Swapping side chains on a nanobody against a YciI family protein

The target was a YciI family protein from Vogesella: MTTMHHYLYLLHPTRPDMLRSGLSDHEAECISQHTCYLDDLCLAGKVTLFGRTTTNDERVFSMVLVNTGIEDEARRIMQADPVITGGVMRGELFPFRISGMRGMKV

The starting nanobody, numbered sequentially along its chain, was: QVQLQESGGGLVQAGGSLRLTCALSERALDEPALGWFRQPPGKEREFVASLLSITGRTHYTDSVKGRFTISRDNAENTLYLQMNSLKTEDTAVYYCAAGKLITRYTTEYVDYWGQGTQVTVSS

Computed backbone of the complex, before any changes:
Amino acid sequence: MTTMHHYLYLLHPTRPDMLRSGLSDHEAECISQHTCYLDDLCLAGKVTLFGRTTTNDERVFSMVLVNTGIEDEARRIMQADPVITGGVMRGELFPFRISGMRGMKV
Amino acid sequence: QVQLQESGGGLVQAGGSLRLTCALSERALDEPALGWFRQPPGKEREFVASLLSITGRTHYTDSVKGRFTISRDNAENTLYLQMNSLKTEDTAVYYCAAGKLITRYTTEYVDYWGQGTQVTVSS
């Protein structure tokens, strides 16, 4: 059995009411590029899962599970995320262990 | 200090093609985003295309989609813009760029600019 290695990064809006009050053009573009960025990383096997909370209040956050055991690699992926580079979200990185997961293709 | 250097501009007839080349320094290579802007005569500099360094994902302004292709040669540390089916409205000074983010809404996140290369499309 191979050991699963992950890092989790969490994303929080830099503008707290971003989702309630609506996105600026800059925010919308960064989020669009971010979605493409994560889709591509998923297809390449570098991201295991990504998603966001469905609330739009101040508790909102997104999460990204990076498939690596190397902190510097995970940090590079987080720091290059368009929502981080564009100042739309701020990120926080954690070592992470997946303890359970159900298949998603069904 | 020059971190990006464009070449390959010139005079071309409408319908023709050009390939712009941008030599990238090590500092420019480390940036998350690479891209091209252009400044048409009497107009502001505008976004043309971008490429994300980690994924290779490309983005284009609508007026060049299907005609222009941004690409990178990692072995040669070179960014390209292949411009096909050129139109007179493509006449501009073209700038290579590298930075944290390259987008049509702001240049605030561009860290390095080239000096520019003139592209002139005649009818």
């Amino acid at each position: 059995m191979t050991t699963m290695h992950h890092y989790l990064y969490l994303l929080h809006p830099t503008r707290p009411d971003m989702l309630r009050s609506g996105l600026s053009d800059h925010e919308a573009e960064c989020i669009s590029q971010h979605t493409c960025y994560l889709d591509d990383l998923c297809l390449a096997g570098k991201v295991t899962l990504f998603g966001r909370t469905t609330t739009n209040d101040e508790r909102v956050f997104s999460m990204v599970l990076v498939n690596t055991g190397i902190e510097d690699e995970a940090r590079r992926i987080m720091q290059a995320d368009p929502v981080i580079t564009g100042g739309v979200m701020r990120g926080e990185l954690f070592p992470f262990r997946i303890s359970g997961m159900r298949g998603m293709k069904v | 200090q020059v971190q990006l250097q464009e070449s390959g501009g010139g005079l071309v007839q409408a319908g023709g093609s050009l390939r712009l080349t941008c030599a990238l320094s090590e500092r420019a290579l480390d940036e998350p985003a690479l891209g091209w802007f252009r400044q048409p005569p009497g107009k502001e500099r505008e976004f043309v295309a971008s490429l994300l360094s980690i994924t290779g994902r490309t983005h284009y302004t609508d007026s060049v989609k299907g005609r222009f292709t941004i690409s990178r040669d990692n072995a040669e540390n070179t960014l390209y813009l292949q411009m096909n089916s050129l139109k007179t409205e493509d006449t501009a000074v073209y700038y290579c760029a590298a930075g944290k983010l390259i987008t049509r809404y702001t240049t605030e996140y561009v860290d390095y600019w080239g000096q520019g290369t003139q592209v002139t499309v005649s009818s």

All structures and effects described here came from computational predictions of the interface, and none was confirmed by experiment.

The first candidate, T106H in the nanobody's CDR3 loop, was predicted to be strongly deleterious. The original threonine only grazed the target's H26, yet with histidine in its place the nanobody could no longer be positioned with confidence. So light a contact does not explain the loss, though there may have been too little room for a larger side chain.

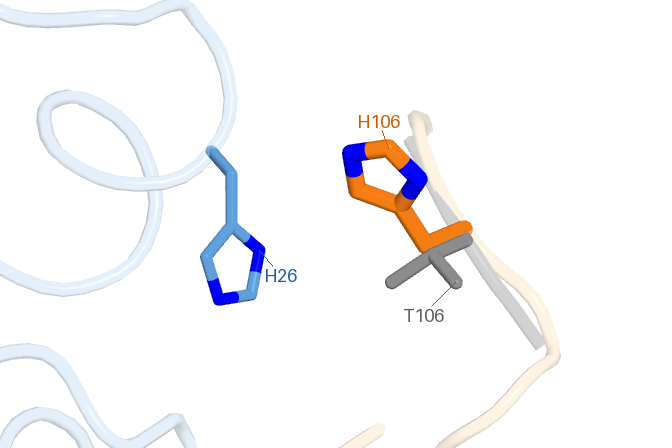
T106H beside the target's H26, with the old side chain in gray, the new one in orange and the target in blue. In every panel, a dashed line is a polar contact in that particular model; the text goes by what most predictions agree on, which may be fewer bonds.

R57Q, in CDR2, also came out as strongly deleterious in the prediction. Arginine had rested against the target's C36 and formed a salt bridge with its D40, whereas the glutamine version had no reliable placement. Glutamine can form hydrogen bonds but is shorter and uncharged, which suggests that the reach and positive charge of arginine mattered here.

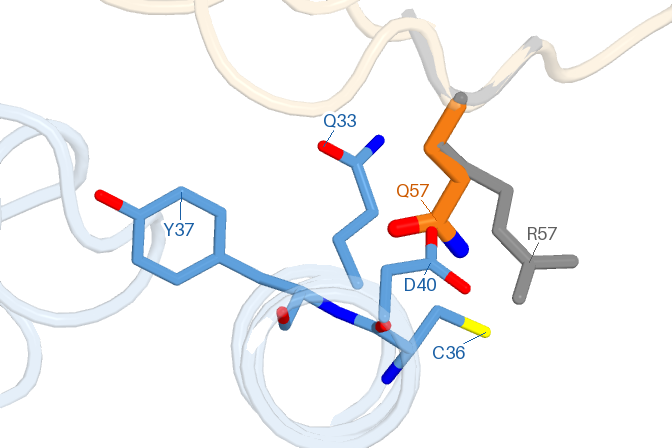
R57Q laid onto the earlier pose, with target residues Q33, C36, Y37 and D40.

For L101G in CDR3, the predicted effect was again strongly deleterious. Leucine had made a nonpolar contact with the ring of the target's P82, and without it no convincing complex emerged. Glycine removes the side chain and also loosens the backbone, so the cost could have come from lost packing, a floppier loop or both.

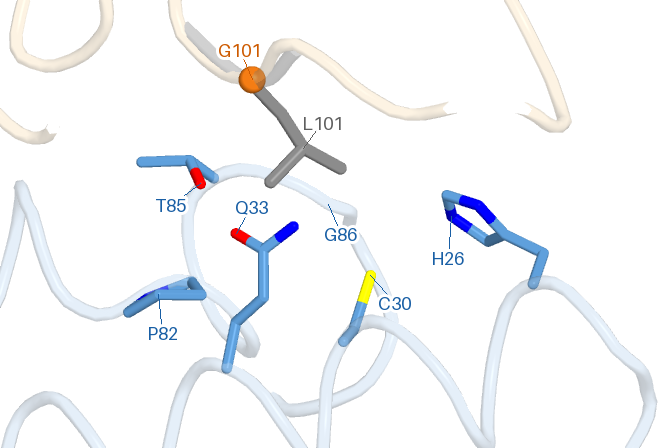
L101G laid onto the earlier pose, near target residues including C30, P82 and T85.

The CDR2 swap I54E was predicted to be deleterious. Isoleucine had lain against the target's Y37, R76 and A80, while the glutamate candidate's position was uncertain. A negative charge might look like a good partner for the target's R76, but the spot seemed to prefer a nonpolar group that could cover the neighboring tyrosine and alanine.

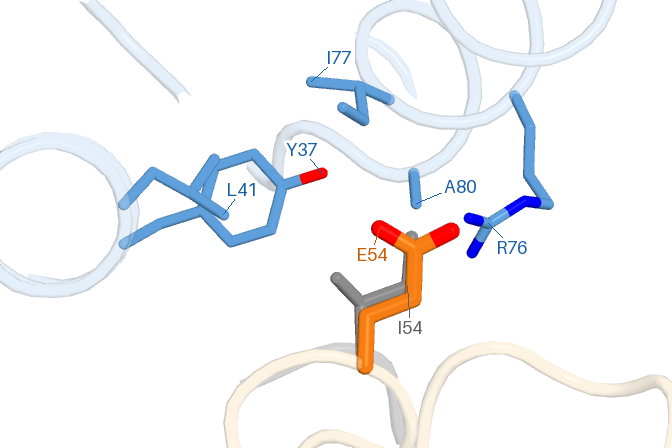
I54E laid onto the earlier pose, with the target's Y37, L41, R76, I77 and A80.

Y105L, in CDR3, was predicted to be beneficial and replaced the starting design as the running best. Leucine sat against the target's D25 and E29 just as tyrosine had, and over in CDR2 the nanobody's I54 gained a contact with the target's I77. The aromatic ring and its hydroxyl were apparently dispensable, and a smaller side chain may have let the nanobody settle more comfortably.

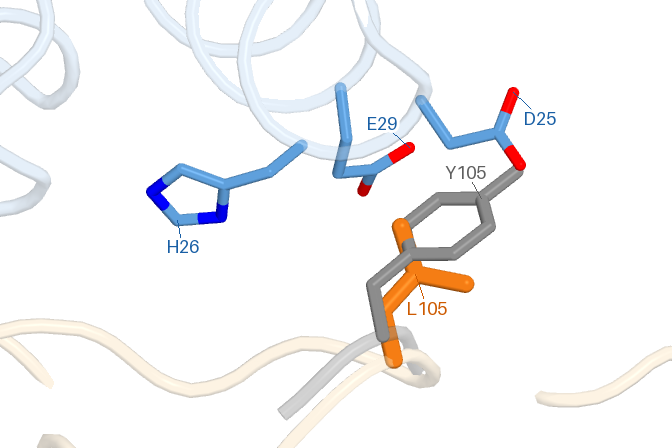
Y105L with the target's D25, H26 and E29.

Built on the Y105L design, the neighboring swap R104N had a deleterious predicted effect. Arginine had only brushed the target's E29, and asparagine made no consistent contact with the target. The direct contacts say little, but a positive charge near that acidic residue may have helped even without a salt bridge.

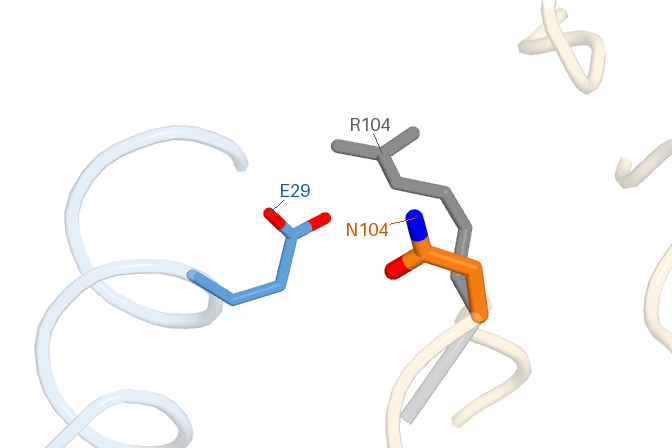
R104N next to the target's E29.

Farther along CDR3, Y109K was predicted to be deleterious. Tyrosine had leaned on the target's H26 and G86 and formed a hydrogen bond to the backbone of that glycine. Lysine still touched the target's G86 but lost the rest. Its long, flexible chain seemed only a partial substitute for a flat ring tipped with a hydroxyl.

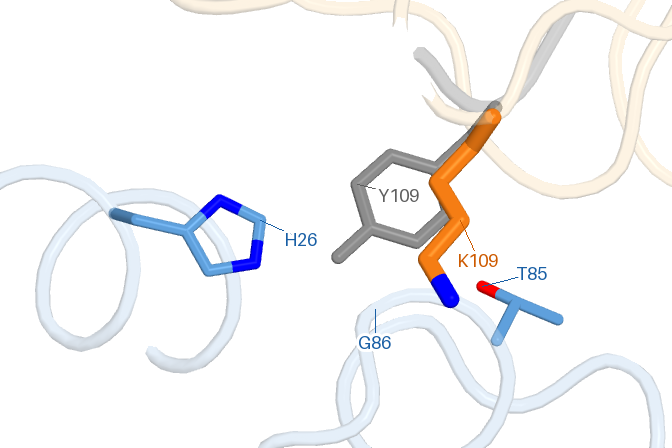
Y109K with target residues H26, T85 and G86.

The prediction for H59Y, in CDR2, was beneficial, and the swap joined Y105L in the running best. In the preceding design, histidine had made only glancing contact with the target's Q33, whereas tyrosine rested properly against it. The larger ring probably closed a gap and offered the glutamine a broader face to lie on.

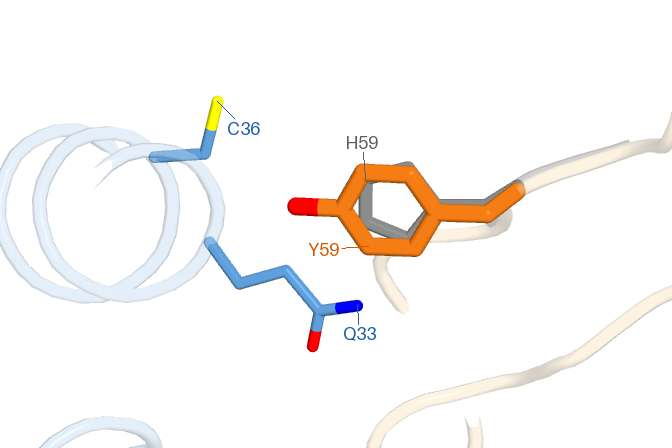
H59Y with the target's Q33 and C36.

T55E, also in CDR2, was predicted to be strongly deleterious. Threonine had nestled among the target's Y37, D40 and L41. Glutamate found no lasting partner, and the nanobody adopted a different pose. A likely reason is that a longer, negatively charged side chain both crowded this spot and repelled the target's D40, the salt bridge partner of the nanobody's R57.

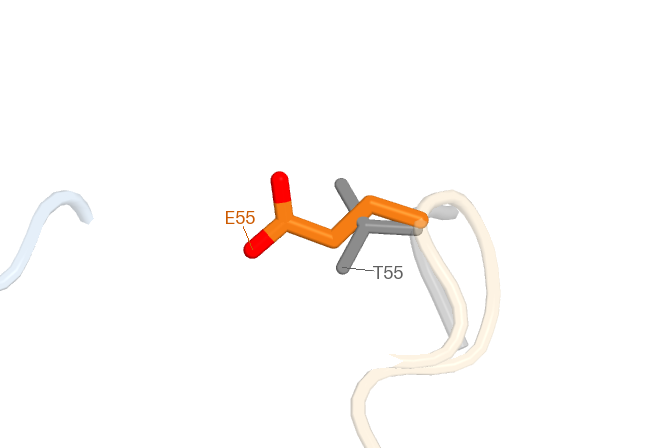
T55E with the old nanobody laid onto the new pose and no target residue near enough to draw.

Back in CDR3, I102H gave a strongly deleterious prediction. Isoleucine had only skimmed the target's Q33 in the running best, although its backbone had hydrogen bonded to that residue in the starting design. With histidine, no dependable complex was found. The contacts leave the cause open, but the branched, nonpolar side chain may have helped hold the loop in shape.

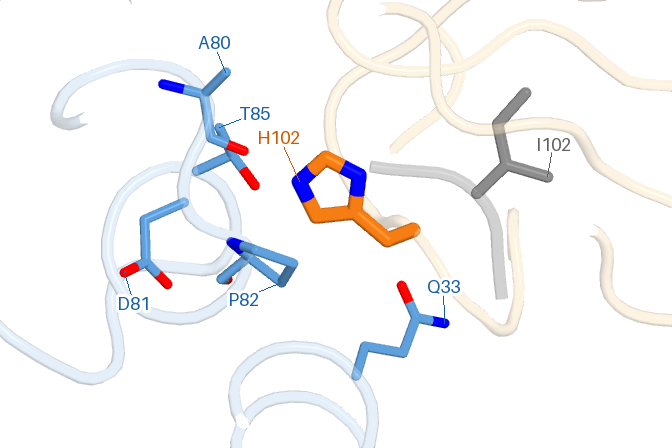
I102H laid onto the earlier pose, with the target's Q33, A80, D81, P82 and T85.

The candidate carrying Y109V was predicted to be strongly deleterious. Tyrosine's contacts with the target's H26 and G86 disappeared, hydrogen bond included, and valine managed only a faint touch on the target's T85. The nanobody's L101 picked up a contact with that same threonine, which did not compensate. Valine was presumably too short to span the distance that lysine had partly covered.

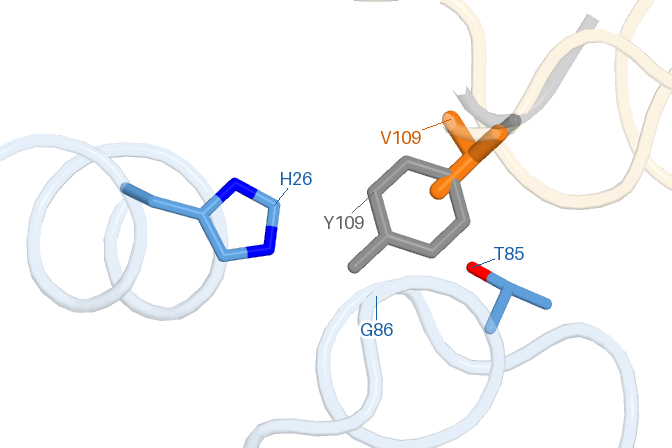
Y109V with the target's H26, T85 and G86.

In CDR1, P32H had a strongly deleterious predicted effect. Proline had fitted against the target's A80 and T85, and the histidine version could not be placed reliably. Proline is compact and restrains the backbone, so a bulkier, more polar residue may have spoiled either the close fit or the conformation of the loop.

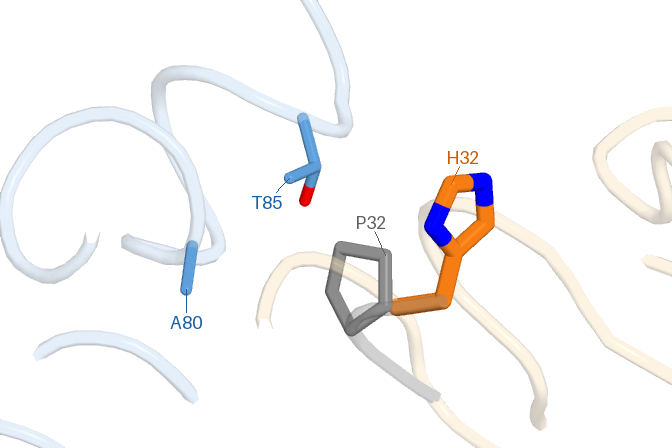
P32H beside target residues A80 and T85.

Y59F, a return to the CDR2 position changed earlier, was predicted to be strongly beneficial, and the running best now carried F59 alongside L105. Tyrosine had contacted the target's Q33, while phenylalanine reached its C36 as well. Elsewhere, the nanobody's L52 gained contacts with the target's Y37 and P82, and the backbone of the nanobody's I102 recovered its hydrogen bond to the target's Q33. The two side chains differ only by a hydroxyl, so removing that polar group probably let the ring sit more snugly and helped the surrounding interface close up.

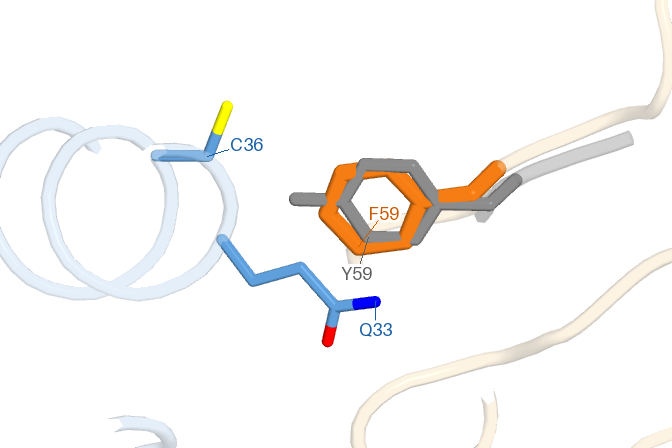
Y59F with target residues Q33 and C36.

On this new background, the CDR3 swap L101V was predicted to be strongly deleterious. Leucine by then touched both C30 and P82 on the target, and valine left the nanobody without a trustworthy pose. Valine is also nonpolar, but it is shorter and branches closer to the backbone. Together with the glycine result, this suggested that the position depended on the length and shape of leucine.

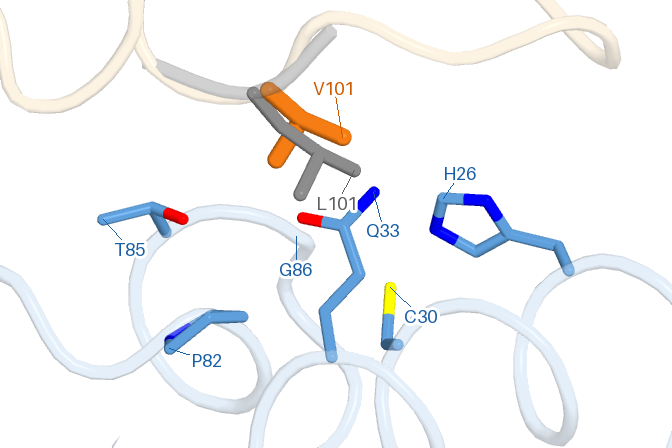
L101V laid onto the earlier pose, near target residues including C30, Q33 and P82.

For L52N in CDR2, the predicted outcome was deleterious. Leucine had bridged the target's Y37 and P82, whereas asparagine kept only the tyrosine contact. The nanobody's I54 regained a contact with the target's R76, but that did not offset the change. Asparagine is close to leucine in size, so its polar amide was probably a poor match for those largely nonpolar rings.

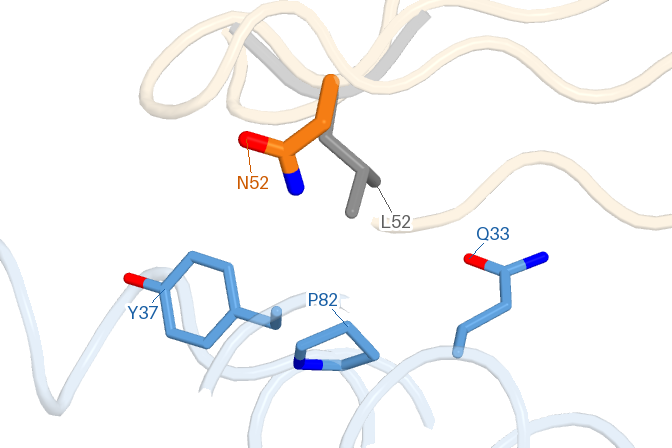
L52N with the target's Q33, Y37 and P82.

T106L, in CDR3, was predicted to be strongly deleterious. Threonine still made only slight contact with the target's H26, and leucine, like histidine before it, left the arrangement of the complex uncertain. Since both a polar and a nonpolar replacement fared badly, limited space or a role for threonine in shaping the loop seemed plausible, though the contacts established neither.

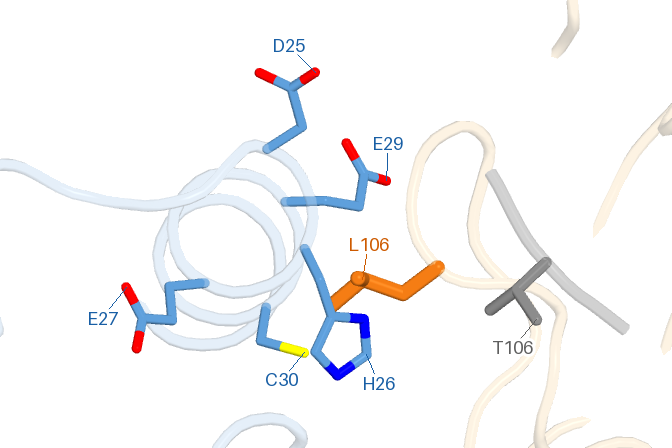
T106L laid onto the earlier pose, with the target's D25, H26, E27, E29 and C30.

The prediction for Y109I, in the same loop, was strongly deleterious. In the running best, tyrosine lay against the target's H26 and G86 and hydrogen bonded to both, in the glycine's case through the backbone. Isoleucine scarcely reached that histidine, and the nanobody's L105 also lost its contact with the target's E29. As with valine, a branched hydrocarbon apparently could not replace the reach and hydrogen bonding of tyrosine.

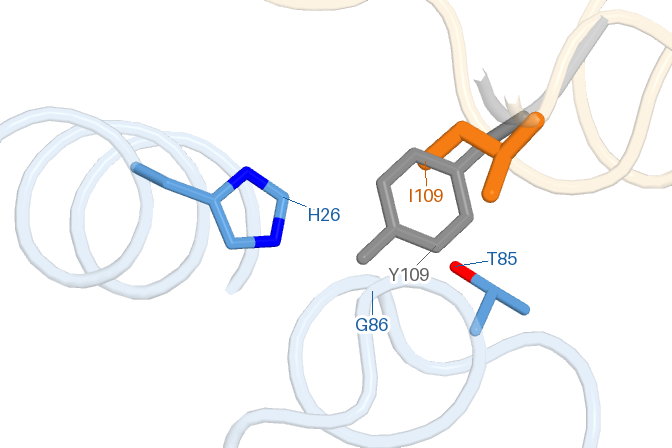
Y109I beside the target's H26, T85 and G86.

The best design overall was H59F + Y105L, with phenylalanine reached by way of tyrosine: QVQLQESGGGLVQAGGSLRLTCALSERALDEPALGWFRQPPGKEREFVASLLSITGRTFYTDSVKGRFTISRDNAENTLYLQMNSLKTEDTAVYYCAAGKLITRLTTEYVDYWGQGTQVTVSS

Together, these swaps were predicted to be strongly beneficial relative to the starting nanobody, and the resulting interface was modelled with confidence.

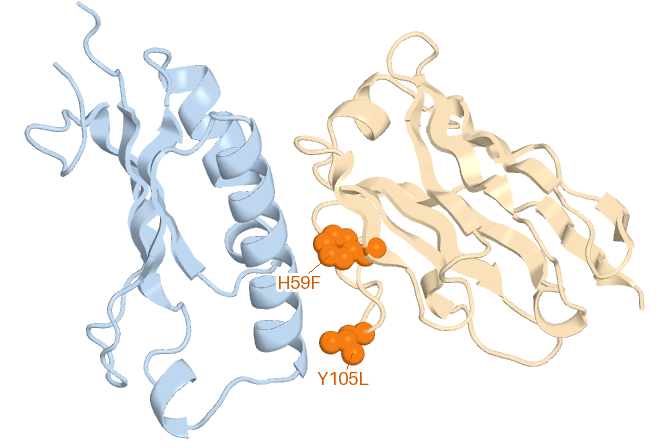
The whole final complex, with the target in pale blue, the nanobody in pale orange and the H59F and Y105L side chains as orange spheres.

The predictions favored a binder that covered this helical surface with closely fitting nonpolar side chains and well placed polar anchors. In CDR2, that meant leucine at 52 against the target's Y37 and P82, isoleucine at 54 against its Y37 and A80, and a compact threonine at 55 among its Y37, D40 and L41. Arginine at 57 supplied the positive partner for the target's D40. At the nanobody's position 59, facing the target's Q33 and C36, a plain aromatic ring did best, with phenylalanine ahead of tyrosine and tyrosine ahead of histidine.

In CDR3, the predictions favored leucine at 101 to reach the target's C30 and P82, leucine over tyrosine at 105 beside its D25 and E29, and tyrosine at 109 for packing and hydrogen bonding at its H26 and G86. The backbones of the nanobody's K100 and I102 hydrogen bonded to the target's T85 and Q33, respectively, while P32 in CDR1 fitted against the target's A80 and T85.

The changes to avoid in the nanobody, according to the same predictions, were glutamate at 54 or 55, a polar amide at 52, loss of the arginine at 57 or 104, shorter side chains at 101, nonaromatic ones at 109, histidine at 32 or 102, and extra bulk at 106. A light contact did not mean that a position was free to change, since I102, R104 and T106 hardly touched the target when they were swapped, yet every replacement tried for them was predicted to be deleterious.